Client: Which surface of the target does this nanobody cover?

Consultant: It covers mainly the C-terminal stretch of the UPF0173 metal-dependent hydrolase Atu1317: a short helical segment, the loop after it and the last strand. No binding measurements enter this discussion, and every structure and effect is a prediction.

Client: Here is the target: MKLTWLGHSAFRLENGSAKILIDPFFTGNPGFAGQDGKSAAEGITHILLTHGHGDHVGDTVQLARETGATVLANADLAAWLSAKGVAKVDMGNTGGTVHFDGFSVTFTNALHSSAQITEDGVSHSLGNANGLMLHFEDGPAVYHMGDTDIFSDMKLINELHQPDIGLVPIGDRFTMGGAVAALACQRFFKFQNVIPCHYGSFPIIDQTPDKFVAGMEGAEARVHTPKAGDTLSF

And here is the starting nanobody: DVQLQASGGGSVQAGGSLRLSCVASQNINSFYRMGWYRQVPGSQRERVALITKTATIIAGSVEGRFTISRDNAKNSIYLQMNNLKPEDSAVYYCRAYSSGSYWGQGTQVTVSS

This is the structural model for those sequences.
Amino acid sequence: MKLTWLGHSAFRLENGSAKILIDPFFTGNPGFAGQDGKSAAEGITHILLTHGHGDHVGDTVQLARETGATVLANADLAAWLSAKGVAKVDMGNTGGTVHFDGFSVTFTNALHSSAQITEDGVSHSLGNANGLMLHFEDGPAVYHMGDTDIFSDMKLINELHQPDIGLVPIGDRFTMGGAVAALACQRFFKFQNVIPCHYGSFPIIDQTPDKFVAGMEGAEARVHTPKAGDTLSF
Amino acid sequence: DVQLQASGGGSVQAGGSLRLSCVASQNINSFYRMGWYRQVPGSQRERVALITKTATIIAGSVEGRFTISRDNAKNSIYLQMNNLKPEDSAVYYCRAYSSGSYWGQGTQVTVSS
């Protein structure tokens, strides 16, 4: 499996024939600066969305149009994207599993909001915020937590799924901060590899992974702090 | 003290290949992370590749061209550099991580057009 952090919460995953973007926020993302959107989206088969905020949905409509990728979102966000012209849309909700060729995606809980405010000032609810649990036929299980606080049911998520790789929000302000995220990882999961995300993108959130790295004392070998654009192989 | 000996640098034409080696003075299983950095004169060292027990990390600028590997029996890590470009010209340093971090002496890579 290859995994590229694209900045903020955007990731590219490649495993076998599956080429997946998660939360592809490129345009207007300071954390994507210096990267090429065409290369990041080359040959993608699927786009997966954790929730309906603009800094996660990002360039999804344009990318789906250009690549023909299948977009997976919660039912409300999926309907919204279908109305915006996305041709291949699939859906689920918290607790549900969607099966694709070579992998599956389970929508986990996440403690966050999911909405967009249109130019007329109206807030449109776009379903529940989710984490995404990916299981591959041949490869590690990957848990993208989305945007969330720590919550006790993470224990059950680990019991059910035993994810090998964690993609963990650490930015504070709108998500759990680095120290709380480290507690979540240490208390509830047995990740072989952890990549912090949702930091350094905007001035209002934490700029470094330092609090997370400090809280992961004793597990340093499992914590990776790539630069945006770096690719990890597992 | 930990000693890291880097080798395999040299001059090559663009499109060519080189393989760098870094031999550690102790068992590399004692390090939780090792890797390669490079430095162009007047710039800071930049991370090129890292390797752990469970993962490798490749900088976006060299993805698809460079590969990092390890050989525990030889206490070594390697950097295979393919399709080399003039911008890859630098001094390459290996690094190892334990309670602190350790740097090897550099090996020069020069890529001509």
């Amino acid at each position: 499996m290859k995994l590229t952090w694209l900045g903020h919460s955007a990731f590219r995953l490649e495993n076998g024939s599956a080429k997946i973007l998660i939360d592809p926020f490129f345009t207007g993302n300071p954390g994507f600066a210096g990267q090429d959107g065409k290369s990041a989206a080359e040959g993608i088969t699927h786009i997966l969305l954790t929730h309906g905020h603009g800094d996660h949905v990002g360039d999804t409509v344009q990318l789906a149009r250009e690549t023909g990728a299948t977009v997976l979102a919660n039912a409300d966000l999926a309907a919204w994207l279908s109305a915006k012209g996305v041709a291949k849309v699939d859906m689920g909700n918290t607790g549900g599993t969607v099966h694709f060729d070579g992998f599956s995606v389970t929508f986990t809980n996440a403690l966050h909001s999911s909405a967009q405010i249109t130019e007329d000032g109206v807030s449109h609810s776009l379903g529940n915020a989710n984490g995404l649990m990916l299981h591959f036929e041949d490869g590690p299980a990957v848990y993208h937590m989305g945007d969330t606080d720590i919550f006790s049911d993470m224990k059950l998520i680990n019991e059910l799924h035993q994810p090998d790789i964690g993609l963990v929000p650490i930015g504070d302000r709108f998500t759990m901060g680095g120290a709380v995220a480290a507690l979540a990882c240490q208390r509830f999961f047995k990740f072989q590899n952890v990549i912090p995300c949702h930091y350094g993108s905007f001035p209002i959130i934490d700029q470094t992974p330092d609090k997370f790295v400090a809280g992961m004392e004793g597990a340093e070998a499992r914590v990776h702090t790539p630069k945006a654009g770096d690719t990890l192989s597992f | 003290d930990v000693q890291l000996q880097a080798s395999g640098g040299g001059s090559v034409q663009a499109g060519g290949s080189l393989r760098l080696s870094c031999v550690a003075s102790q068992n590399i299983n004692s390090f939780y992370r090792m890797g390669w950095y490079r430095q162009v004169p007047g710039s800071q060292r930049e991370r090129v590749a890292l390797i752990t027990k469970t993962a490798t990390i490749i900088a976006g600028s060299v993805e698809g061209r460079f590969t990092i590997s390890r050989d525990n029996a030889k206490n070594s890590i390697y950097l295979q550099m393919n399709n080399l470009k003039p911008e890859d010209s630098a001094v390459y340093y290996c690094r190892a991580y334990s309670s602190g971090s350790y740097w090897g002496q550099g090996t020069q890579v020069t890529v001509s057009s």

How do they meet?

Consultant: Numbering runs sequentially along each chain, without an antibody scheme. The binder's CDR2 lies along the target's last strand, with Thr56 and Ile58 hydrogen bonding, backbone to backbone, to target Ser233 and Thr231. Binder Thr54 hydrogen bonds to target Asn193, Ala55 rests against target Phe234, and Ile57 lies on target His224 and Leu232.

In CDR1, Tyr32 leans on target Glu220 and Ala221, while Arg33 hydrogen bonds to the backbone of target Glu220 and Val223. In the framework, Arg47 hydrogen bonds to the backbone of target Thr225 and forms a salt bridge with target Asp230, which also accepts a hydrogen bond from the backbone of binder Gly60. Framework Glu63 forms a salt bridge with target Lys2 and touches target Thr231.

Client: What happens on mutating the binder's threonine 56 to serine?

Consultant: Predicted affinity is essentially unchanged. Both residues make the same backbone hydrogen bond with target Ser233, so the methyl group that serine lacks seems to contribute little. The starting design remains the template, meaning the best design so far, on which each variant is built.

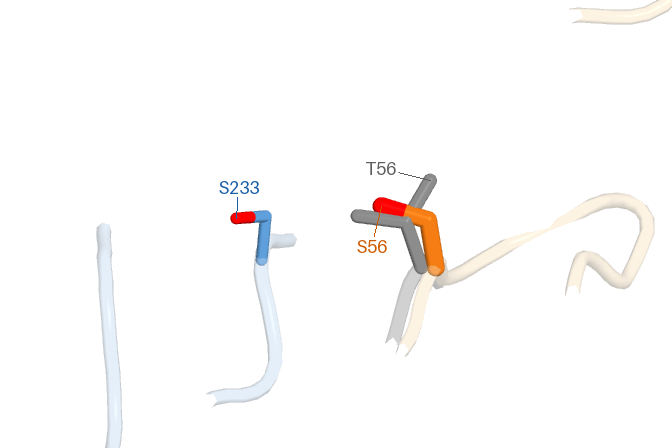
Binder threonine 56 to serine, with the old side chain in gray, the new one in orange and target Ser233 in blue. These views use one predicted model apiece and draw its polar contacts as dashes; the text follows the consensus of the predictions, so the two can differ.

Client: And threonine 54 to serine, also in CDR2?

Consultant: This mutation is predicted to impair binding, and the template keeps threonine. Serine still hydrogen bonds to target Asn193, so that contact does not explain the loss. Possibly the smaller, unbranched side chain fills the space less well or leaves the loop more mobile.

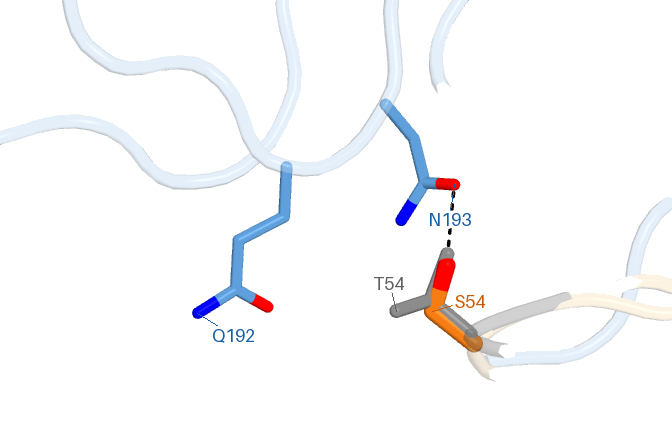
Binder threonine 54 to serine, beside target Gln192 and Asn193.

Client: What about threonine 52 to serine in the same loop?

Consultant: Predicted affinity falls, so the variant is set aside. Thr52 only grazes target Ala221 and His224, and serine retains just the light touch on His224. The methyl group may fill a small gap or help shape CDR2, though such faint contacts are thin evidence.

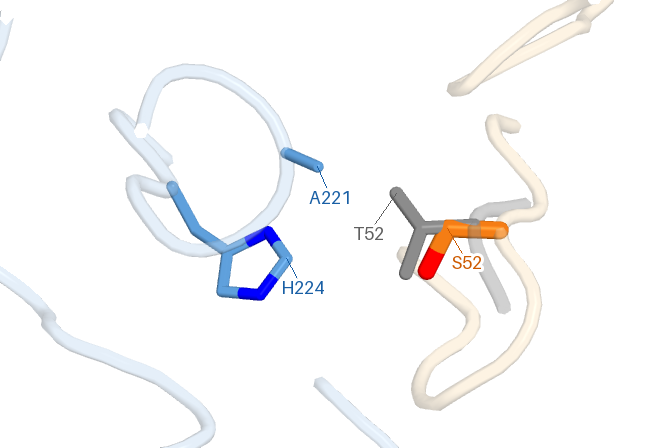
Binder threonine 52 to serine, with target Ala221 and His224.

Client: In CDR3, what does serine 98 to glycine do?

Consultant: The predicted effect is neutral, and the template stays as it is. Neither residue makes a lasting contact with the target, which may be why removing the side chain is tolerated.

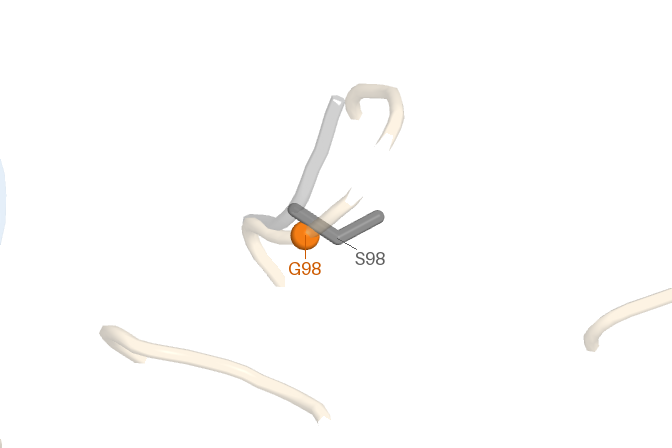
Binder serine 98 to glycine, with no target residue near enough to be drawn.

Client: How does isoleucine 57 to glycine fare in CDR2?

Consultant: It is predicted to destabilize the complex severely, and it is not kept. Ile57 lies against target His224 and Leu232, whereas the glycine variant cannot be placed reliably on the target. Glycine removes the hydrophobic side chain and loosens the backbone between two residues that pair with the target's strand. Either could account for the loss.

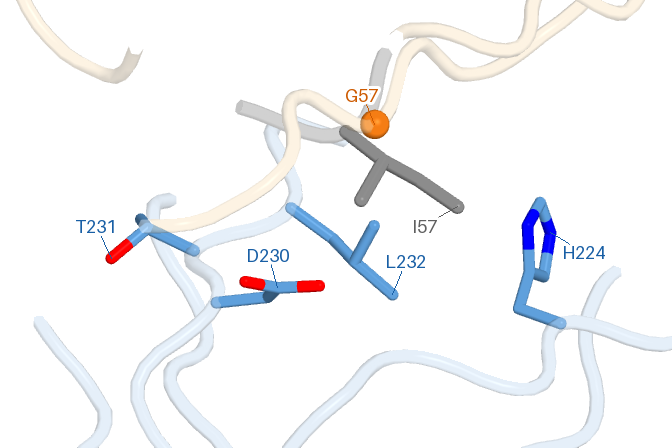
Binder isoleucine 57 to glycine, with target His224, Asp230, Thr231 and Leu232.

Client: What comes of threonine 54 to valine?

Consultant: Predicted affinity falls sharply, so threonine stays. Valine has nearly the same shape, but a methyl replaces the hydroxyl, and the side chain can no longer hydrogen bond to target Asn193. With no dependable model of the bound variant, its contacts are unknown. A reasonable inference is that this polar spot is a poor home for a purely hydrophobic group.

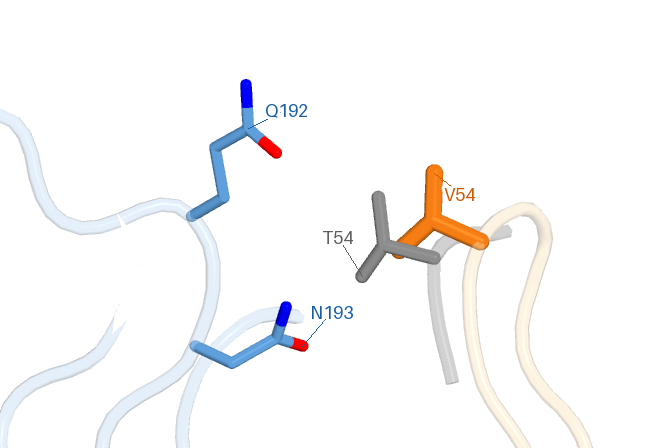
Binder threonine 54 to valine, laid onto the template's pose beside target Gln192 and Asn193.

Client: And serine 99 to lysine, in CDR3?

Consultant: That is expected to enhance affinity, and the variant becomes the template. Neither serine nor lysine holds a steady contact with the target, so the contacts offer no explanation. The added positive charge might be attracted from a distance to acidic target residues, but that is conjecture.

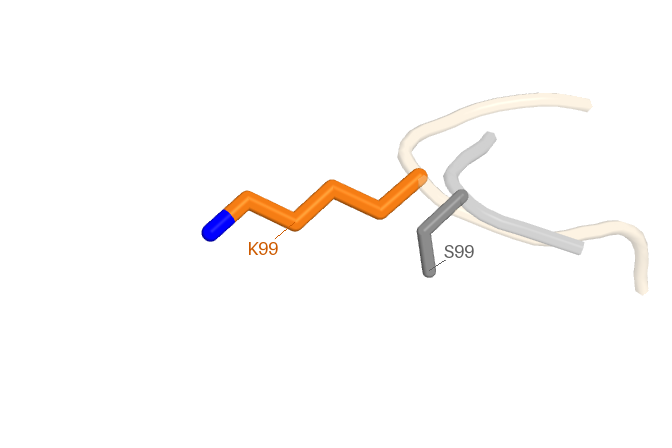
Binder serine 99 to lysine, with no target residue close enough to show.

Client: With Lys99 in place, what does alanine 55 to glycine do?

Consultant: The predicted effect is strongly negative, and the template retains alanine. In CDR2, Ala55 sits against target Phe234, while the glycine variant has no convincing bound arrangement. Even a single methyl can make a useful hydrophobic contact with an aromatic residue. Losing it, along with gaining backbone freedom, probably unsettles this part of the loop.

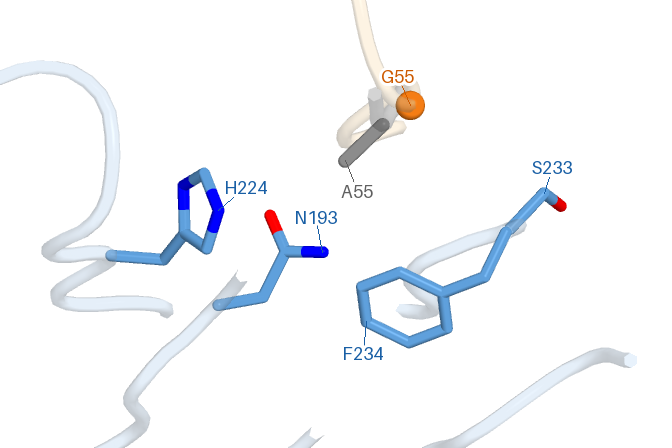
Binder alanine 55 to glycine, overlaid on the template's pose with target Asn193, His224, Ser233 and Phe234.

Client: What about isoleucine 57 to arginine?

Consultant: It is expected to reduce affinity greatly, so it is dropped. Where isoleucine nestles against target His224 and Leu232, arginine yields no trustworthy placement of the binder. Its long, charged side chain is probably hard to accommodate on this partly hydrophobic patch, even with target Asp230 nearby.

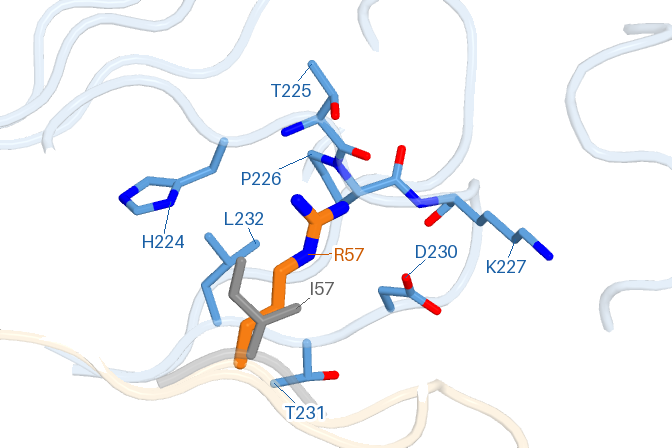
Binder isoleucine 57 to arginine, laid onto the template's pose among target residues including His224, Pro226, Asp230 and Leu232.

Client: And isoleucine 57 to leucine?

Consultant: Predicted affinity rises, and Leu57 joins Lys99 in the template. Leucine keeps the contact with target Leu232 but trades His224 for Pro226 and Asp230. It is the same size as isoleucine and similarly hydrophobic, but it branches one carbon farther from the backbone. That shape appears to fit better between the target's loop and strand.

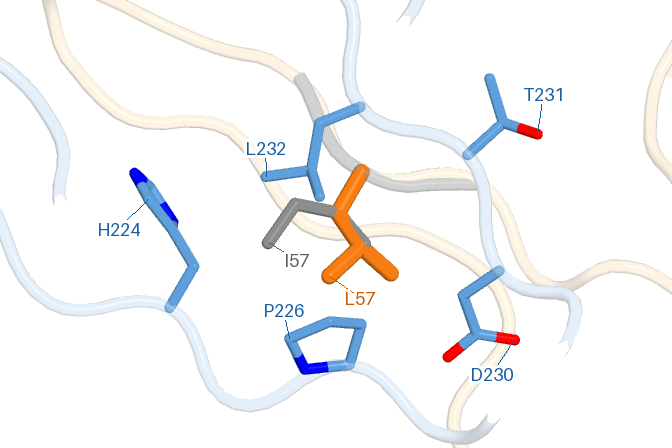
Binder isoleucine 57 to leucine, with target His224, Pro226, Asp230, Thr231 and Leu232.

Client: What does threonine 52 to serine do on this template?

Consultant: It is again predicted to impair binding, and threonine is retained. Thr52 brushes target Ala221 and His224, while serine now has no persistent target contact. The same outcome on two templates strengthens the inference that the methyl group is useful, whether through light packing or loop shape.

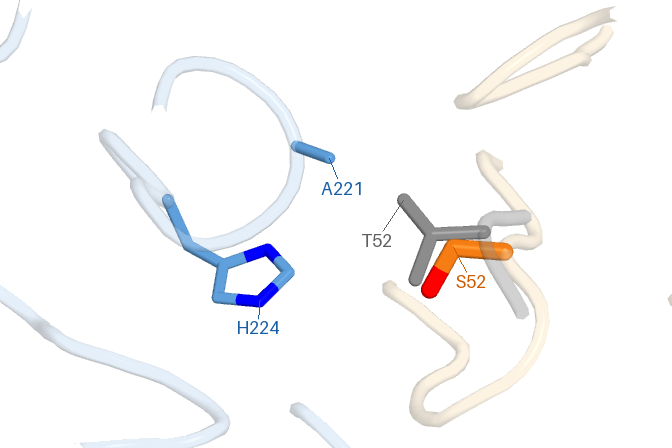
Binder threonine 52 to serine, shown next to target Ala221 and His224.

Client: How about alanine 59 to tyrosine, at the end of CDR2?

Consultant: Predicted affinity falls steeply, so the template is unchanged. Ala59 only skims target Asp230, and the tyrosine variant cannot be modelled on the target with confidence. The large ring may crowd the interface where binder Ile58 and Gly60 make their backbone hydrogen bonds. A light contact need not mean there is room to spare.

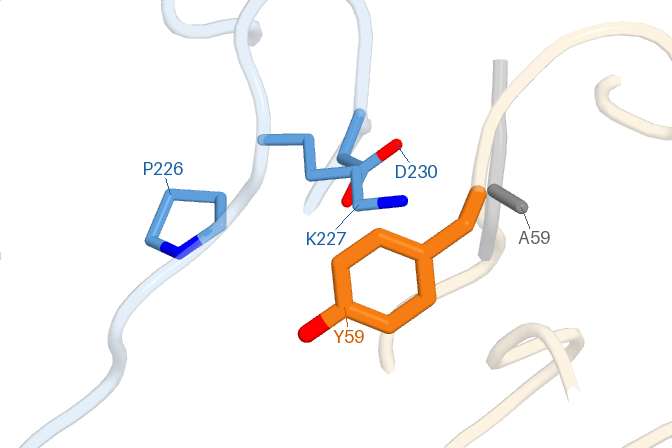
Binder alanine 59 to tyrosine, overlaid on the template's pose with target Pro226, Lys227 and Asp230.

Client: What happens with threonine 56 to isoleucine?

Consultant: Predicted affinity holds about level, and Thr56 stays. The backbone hydrogen bond with target Ser233 persists, as it does with serine. Since both a smaller polar residue and a larger hydrophobic one are tolerated, this position seems to work mainly through its backbone.

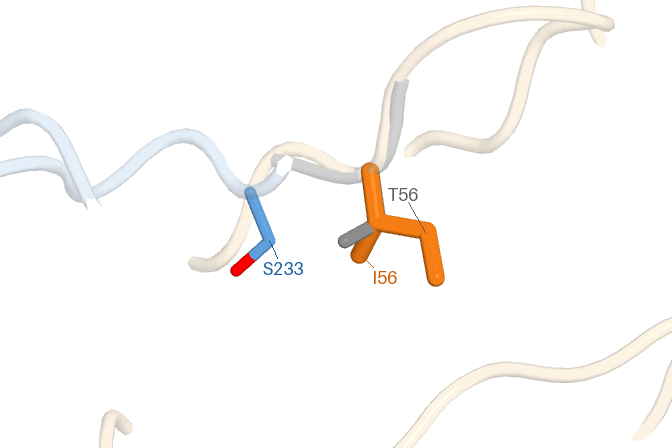
Binder threonine 56 to isoleucine, beside target Ser233.

Client: And threonine 54 to asparagine?

Consultant: It is expected to leave affinity much the same, so the template keeps threonine. The hydrogen bond to target Asn193 gives way to glancing contacts with target Gln192, Asn193, Ser233 and Phe234. That bond alone therefore cannot explain this position: serine keeps it and fares worse, while asparagine loses it at no clear cost. Taken with valine, the results suggest a need for a polar side chain somewhat larger than serine.

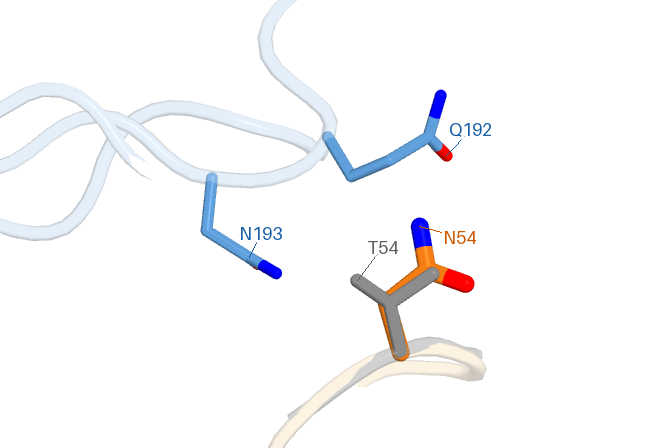
Binder threonine 54 to asparagine, with target Gln192 and Asn193.

Client: Which design comes out best overall?

Consultant: The one combining serine 99 to lysine with isoleucine 57 to leucine. Its predicted affinity is far above that of the starting design, and its interface is modelled with confidence. Its sequence is: DVQLQASGGGSVQAGGSLRLSCVASQNINSFYRMGWYRQVPGSQRERVALITKTATLIAGSVEGRFTISRDNAKNSIYLQMNNLKPEDSAVYYCRAYSKGSYWGQGTQVTVSS

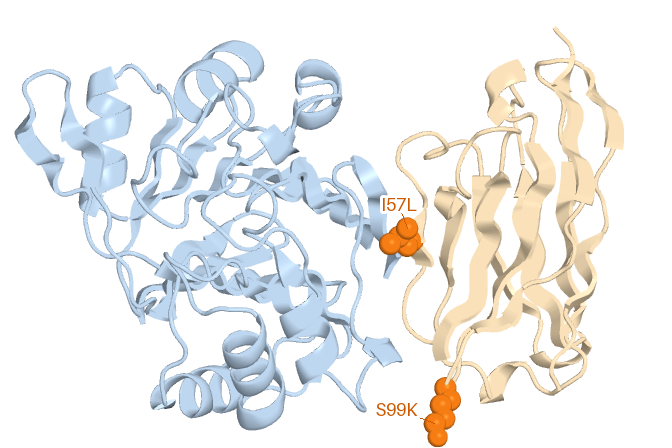
The whole final complex, with the target in pale blue, the binder in pale orange and the changed side chains, Leu57 and Lys99, as orange spheres.

Client: So what does this target want from a binder?

Consultant: The predictions favor a CDR2 that pairs with the target's last strand through the backbone of binder positions 56 and 58, with some freedom of side chain at 56. At 57 they favor a branched hydrophobic residue, leucine over isoleucine, against target Pro226 and Leu232. They also favor alanine at 55 against target Phe234, polar threonine or asparagine at 54, threonine at 52 and small alanine at 59. In CDR3, lysine is preferred to serine at 99, for reasons the contacts do not reveal.

Binder Tyr32, Arg33, Arg47, Gly60 and Glu63 supply the surrounding packing, hydrogen bonds and salt bridges, although no variant tests them. The predictions argue against serine at 52 or 54, and most strongly against glycine at 55 or 57, arginine at 57, valine at 54 and tyrosine at 59.